Substitutions in a minibinder against an NTF2-related export protein

Target, an NTF2-related export protein from Sordariomycetes: MDSLAPEEIAAQFAAKYYADFQADRKNFVEYFYSSRLGETPLTDAQREHSTLTFESNTLQGVQAIGQKWTEDFLKTAKHQVTTTNAQRAPGGFVIVLVTGLIQLTESDAPMNFTQSFLISIDEKGVFCNNDLFKLVYG

Starting minibinder, 89 residues: SAAASKFSFRIFRLRLFAKMLIKRLEAGAGGADKEDLERKLKLFFKYAKIAKKEYKKLKAKGVLSEAEEAAYEAFLAEVEEVKELKRQQ

The two are predicted to dock like this:
């Protein structure tokens, strides 16, 4: 992915991530948070184990992350992305910062959110190694 | 459907792969970098062929959304762009 600008990577990632979150919640977690198995020895698989911090709670691995993202209060959640920014990080990773609005139900007012990702991208796909989601009150 | 969602994600990955290859081909490659590019081009066309076969099956079943059809069409355009840039090498 060194041949693509980090801004282009971030735009493509955010568009697909939030589209799949809304459209295919069940499989979404497997697409973005599974560790890459079989590409390297066990040590690399351990390093690529996904982590989500939702507000103040840190969750490890696909199962725990999947339970969070499929909670009932998020079933009809919709995102509207306002900005995306990106930086290359050491080790071939990309940092993605998203700001925008999340609306939990049609009857709720949209709330400001921010979400940061550390992603790994190669010819086999995209992997979200770290994810920090926070509502912004205020 | 689960099959359409899996296909959609496959197309998303292949479009990123195509964009990478397009940029590398536009920049030109030499030496060891050329050998790596040729290997990745082979892999890309292999997966593109598999995706085209999968598309035909899903299209026949009528399970693809308008957005999924549009993404596939964009993917096909990117495949042709990779082919054209490769010929210009």

The binder's first helix lies across the site. Its early turns meet target K16, D24, Y31 and F32, its middle passes target Q12 and the E123 to G125 loop, and its later turns reach M1, S3 and L4 at the target's N-terminus. All structures and binding effects here are computed estimates, and confirming them would take experiments.

The first candidate carries K19Q, at a first-helix lysine that rests against target L4. The calculation favors it, and it becomes the parent, the design on which further substitutions are made. Q19 keeps the L4 contact and adds a hydrogen bond to target Q12, while binder F12 gains contact with target F13. A neutral amide, able to both donate and accept hydrogen bonds, probably pairs with Q12 more readily than lysine does.

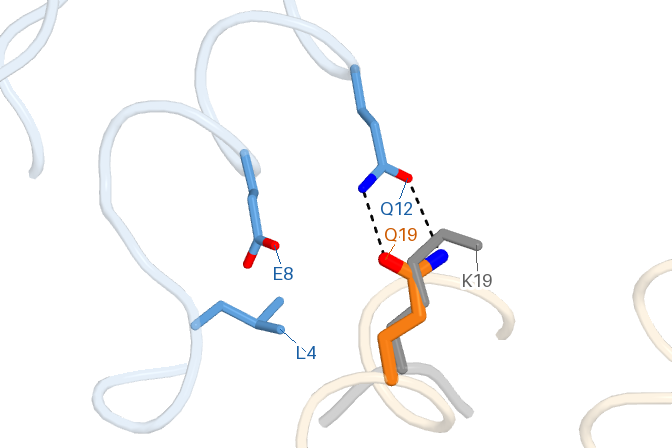
K19Q beside target L4, E8 and Q12, with the old side chain gray, the new one orange and target residues blue. The close-ups each come from a single predicted structure, whose polar contacts are dashed; the text counts only contacts that most of the models share.

Next come S5G and F9Y. Binder S5 hydrogen-bonds to target D24 and touches Y31, and binder F9 lies against target Y31 and F32. The predicted effect is positive, so both are kept. G5 makes a backbone hydrogen bond to Y31. Y9 retains the aromatic contacts, reaches target L37 and hydrogen-bonds to the backbone of target Y31 and V126. Its hydroxyl plausibly anchors the ring, although neither substitution is tested alone.

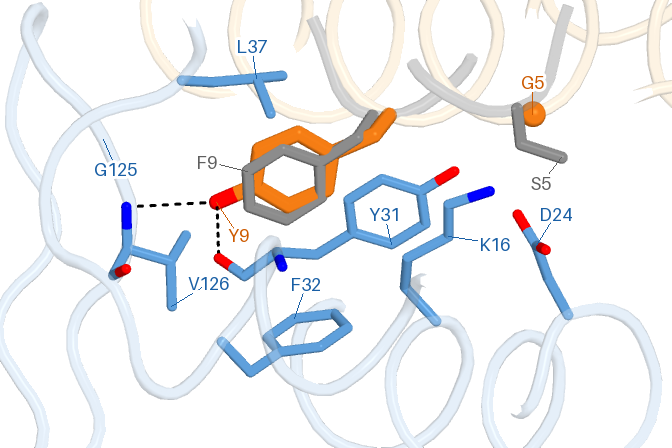
S5G and F9Y among target D24, Y31, F32, L37 and V126.

R10L and R13E replace two first-helix arginines. R10 has no stable partner, while R13 leans on target K124 and G125. The modelled interaction gets much stronger, and this candidate becomes the parent. E13 fits against target L37, G125 and V126 and hydrogen-bonds to the V126 backbone, whereas L10 only grazes L37. In the binder's second helix, L43 now meets target E123 and Y47 meets L37, though binder G5 loses its bond to Y31. A carboxylate may suit the exposed backbone, and less positive charge near K124 could help, but the credit belongs to the pair.

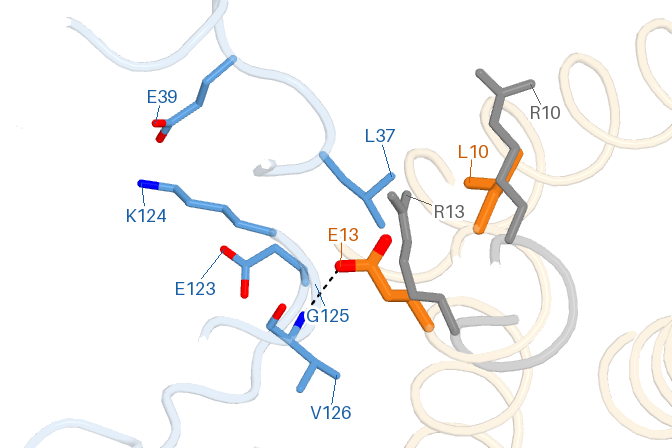
R10L and R13E with target L37, K124, G125 and V126.

S8Q lengthens a binder side chain that hydrogen-bonds to target K16. It is strongly disfavored by the calculation, and S8 stays. The binder can no longer be placed with confidence, so there are no new contacts to interpret. One possibility is that the spacing to K16 calls for a short side chain.

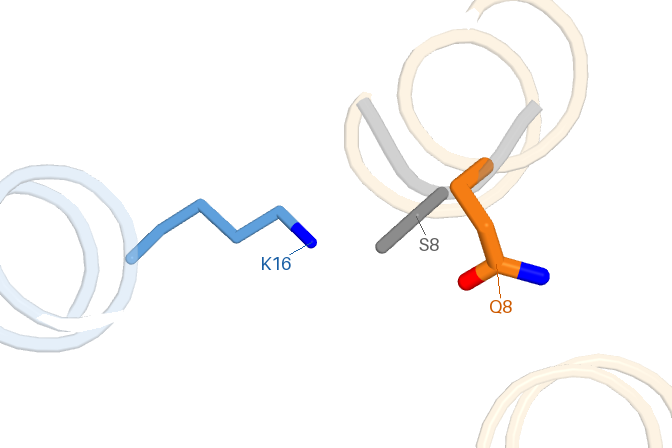
S8Q next to target K16.

G5N puts a side chain on the binder glycine, which only brushes target D24 and Y31. The candidate comes out behind in the prediction and is dropped. N5 does settle against D24, so the contacts alone do not explain the loss.

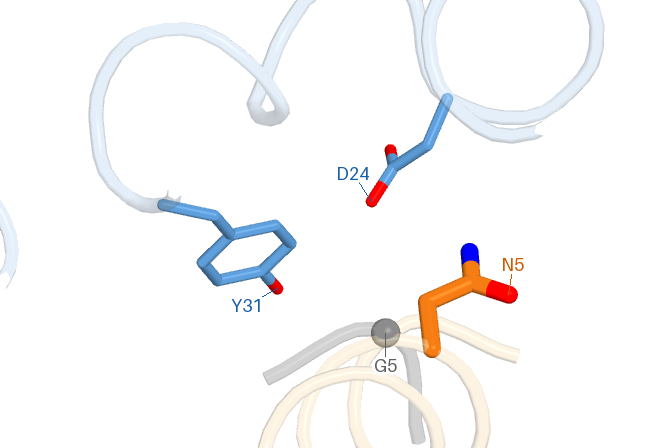
G5N with target D24 and Y31.

E13D is paired with K23R. Binder E13 holds the target V126 backbone and touches L37 and G125, while binder K23 lies along target S3 and L4. The predicted effect is strongly negative, and the parent stands. R23 forms a salt bridge with target E8, but D13 switches to target Y31. Binder Y9 gives up its V126 bond and meets target K16 and D20, and the contacts of binder K6 with Y31 and binder F12 with target F13 are disturbed. Aspartate, one methylene shorter, may be unable to reach V126, though K23R could share the blame.

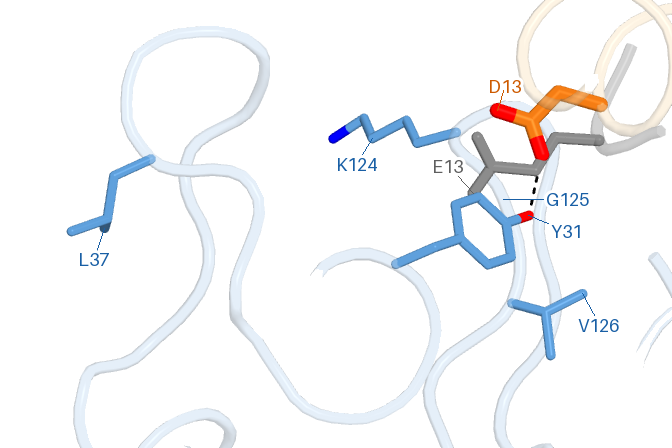
E13D amid target Y31, L37, G125 and V126.

L10W and R39K alter both helices. Binder L10 lightly touches target L37, and binder R39 forms a salt bridge with target E123. Together the substitutions are expected to hurt, and neither is kept. Neither new residue finds a lasting partner, the binder shifts on the target, and its Y47 loses L37. The bulky indole may fit poorly, or lysine may hold E123 less well than arginine's broad guanidinium group.

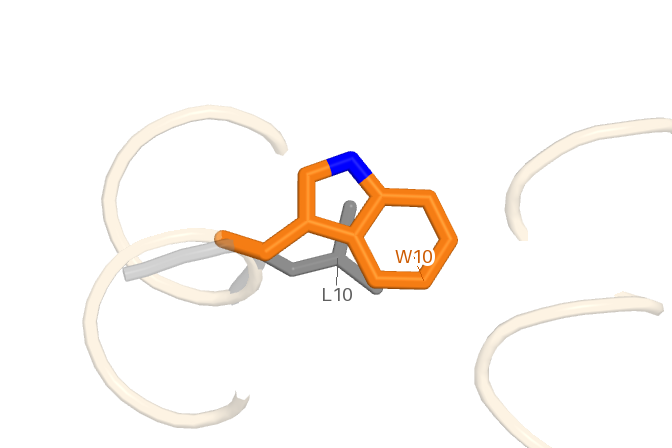
L10W, with the old binder laid onto the new pose and no target residue near enough to draw.

F12V removes a binder ring that nestles among target Q12, F13, K16 and V126. The modelled interaction gets much weaker, so F12 is retained. No reliable bound arrangement emerges. Valine is probably too short to span this patch, and its branching near the backbone is also less suited to a helix.

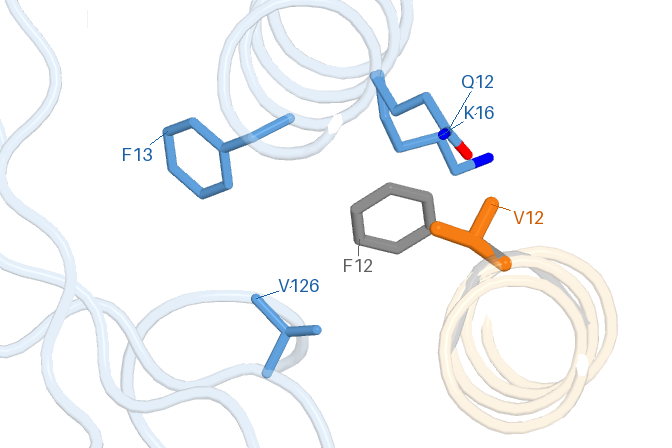
F12V laid onto the parent's pose, with target Q12, F13, K16 and V126.

Another candidate combines E13D with F17Y. In the parent, E13 sits against target L37, G125 and V126, and F17 rests on target E123. This pair falls far behind in the prediction and is discarded. The binder moves, with D13 bonding to target Y31 and R36 and Y17 touching target M1. Binder Y9 again trades V126 for the region around target D20, and binder K6 and F12 lose the same contacts as before. The similar rearrangement in both D13 candidates points to the shortened acid as the likely cause.

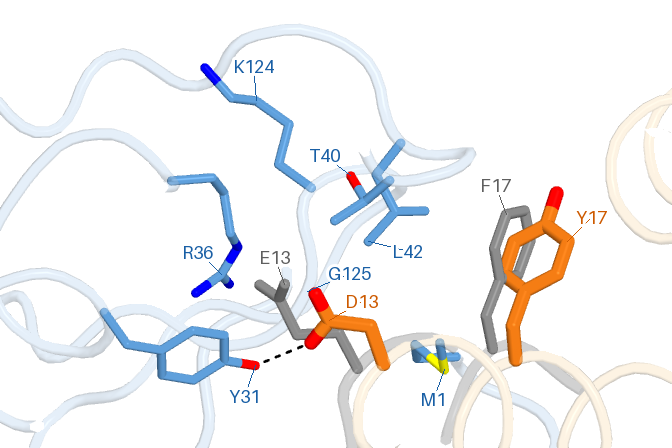
E13D and F17Y with target M1, Y31, R36 and G125.

L16F and F17S change neighbors in the first helix, where L16 contacts target Q12 and I121 and F17 contacts target E123. The calculation heavily disfavors the pair, leaving the parent in place. The binder's position is too uncertain to assign contacts. A ring at 16 might crowd the interface, and serine at 17 would remove most of the surface facing E123, but these effects cannot be separated.

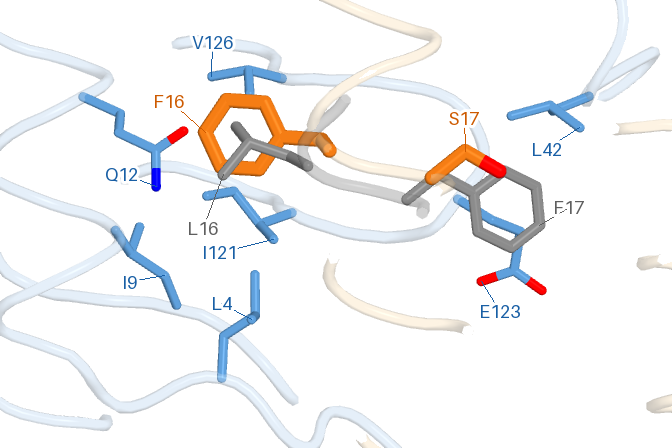
L16F and F17S near target L4, Q12, I121 and E123.

F45L and Y47H lie in the binder's second helix. F45 makes no consistent contact with the target, and Y47 lies against target L37 and G38. This candidate comes out ahead in the prediction and takes over as parent. H47 keeps only L37, and L45 still has no target partner. The contacts offer no clear reason for the gain, which might involve packing within the binder.

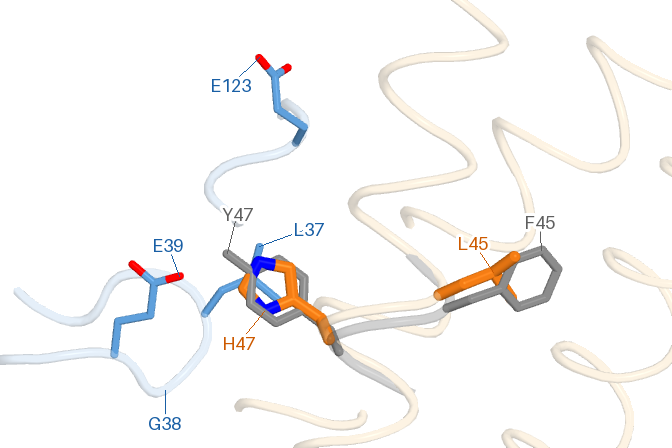
F45L and Y47H with target L37, G38, E39 and E123.

L14V and M20F return to the first helix. Binder L14 touches target L37, while binder M20 fits against target L4 and I121 and makes a backbone hydrogen bond to S3. The pair is expected to hurt considerably and is not carried forward. V14 loses L37. F20 keeps S3 and L4 but exchanges I121 for target M1, and binder K40 loses target E123. Valine may lack the reach, and a rigid ring may not fit where flexible methionine does; either could account for the result.

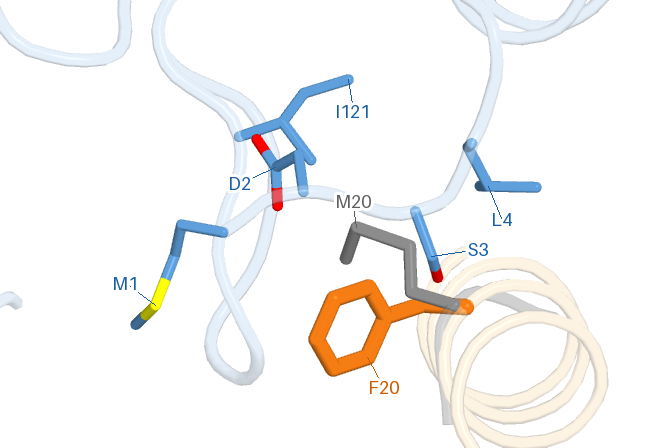
M20F beside target M1, S3, L4 and I121.

F17Y now appears alone, adding a hydroxyl to the binder ring that rests on target E123. The prediction is essentially unchanged, and the parent keeps F17. Y17 touches target D122 as well as E123, and binder Y9 gains a hydrogen bond to the target Y31 backbone. Either ring seems acceptable here, which further implicates E13D in the earlier pairing, although the parent has since changed.

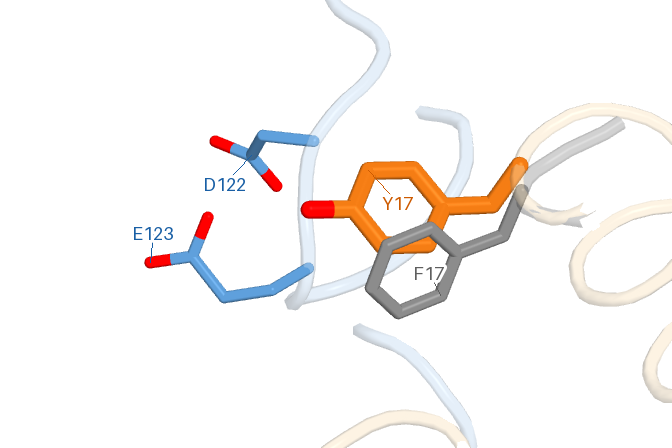
F17Y with target D122 and E123.

K6R exchanges basic residues where the binder touches target Y31 and makes a backbone hydrogen bond to it. The predicted effect is about neutral, so K6 remains. R6 preserves both interactions, while binder L16 loses target I121. Both side chains have long aliphatic stems, and a backbone bond probably depends little on which is present.

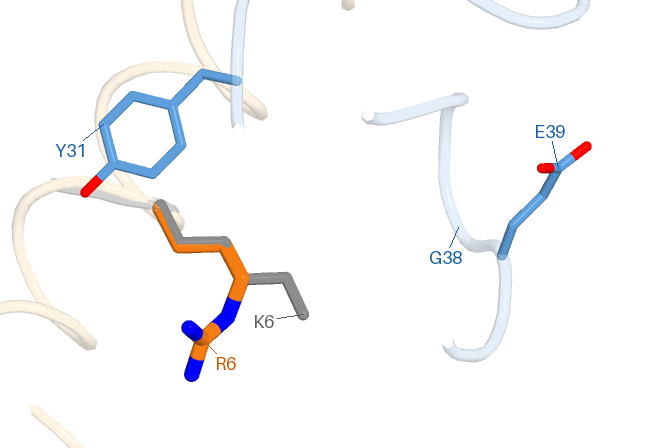
K6R near target Y31, G38 and E39.

G5I and K6N change the same helical turn. Binder G5 sits at the edge of contact with target D24 and Y31, and binder K6 has its backbone bond and packing with Y31. The modelled interaction becomes far weaker, and the parent is retained. I5 contacts target A23, D24 and Y31. N6 still touches Y31 but hydrogen-bonds to target R36 instead. Binder K46 gains a salt bridge with target E39, and binder H47 bonds to the target L37 backbone. These additions do not explain the result; the lost Y31 bond may matter, as may bulk at position 5, in line with G5N.

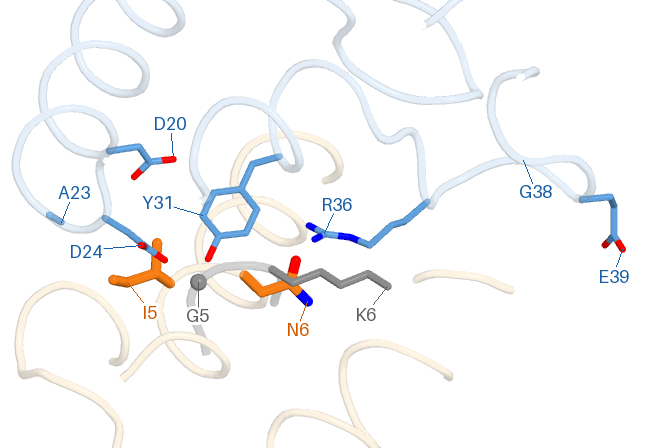
G5I and K6N among target A23, D24, Y31 and R36.

S8M and D33L replace the binder serine that bonds to target K16 and a second-helix aspartate with no regular target partner. The calculation strongly disfavors the candidate, and neither substitution is kept. It yields no trustworthy placement of the binder. The resemblance to S8Q suggests that position 8 tolerates long side chains poorly, though D33L may contribute.

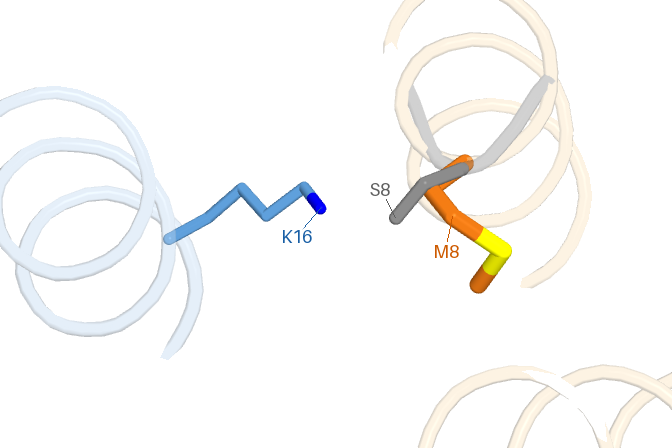
S8M laid onto the parent's pose, beside target K16.

The best design overall is the parent that emerges from F45L and Y47H, which also carries S5G, F9Y, R10L, R13E and K19Q. It comes out far ahead of the start in the prediction, and its interface is modelled with confidence.

Final sequence: SAAAGKFSYLIFELRLFAQMLIKRLEAGAGGADKEDLERKLKLFLKHAKIAKKEYKKLKAKGVLSEAEEAAYEAFLAEVEEVKELKRQQ

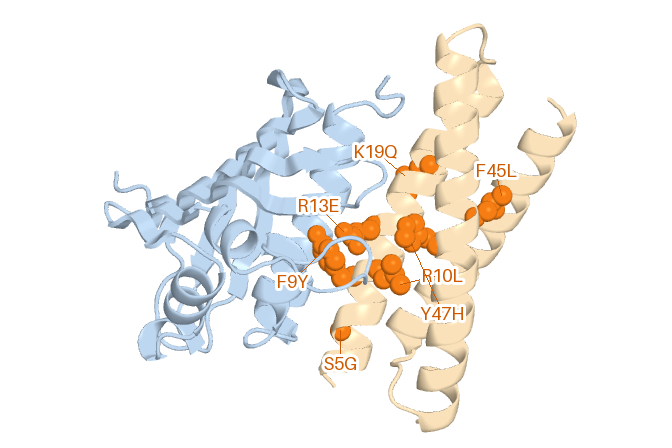
The whole final complex, with the target pale blue, the binder pale orange and side chains that differ from the start as orange spheres.

For this target, the predictions favor a helix with aromatic residues at 9 and 12 and polar groups of well-matched length around them. Binder Y9 lies on target Y31 and F32, and binder F12 covers target Q12, F13, K16 and V126. Binder Y9 and E13, each introduced alongside another substitution, both hydrogen-bond to the target V126 backbone. A small serine at 8 suits target K16, and glutamine at 19 suits target Q12.

The favored design also keeps aliphatic side chains at 14 for target L37, at 16 for target Q12 and I121, and at 20 for target L4 and I121. Position 6 accepts lysine or arginine, and position 17 accepts phenylalanine or tyrosine. From the second helix, R39, K40 and L43 meet target E123, and H47 meets target L37.

The predictions argue against lengthening residue 8, shrinking F12, shortening E13 to aspartate, or placing asparagine or isoleucine at 5. Aromatic rings at 10, 16 and 20 are also suspect, as are K39, S17 and V14, but these appear only in pairs. Added contacts alone are a poor guide, since several candidates gain them and still have weaker predicted binding.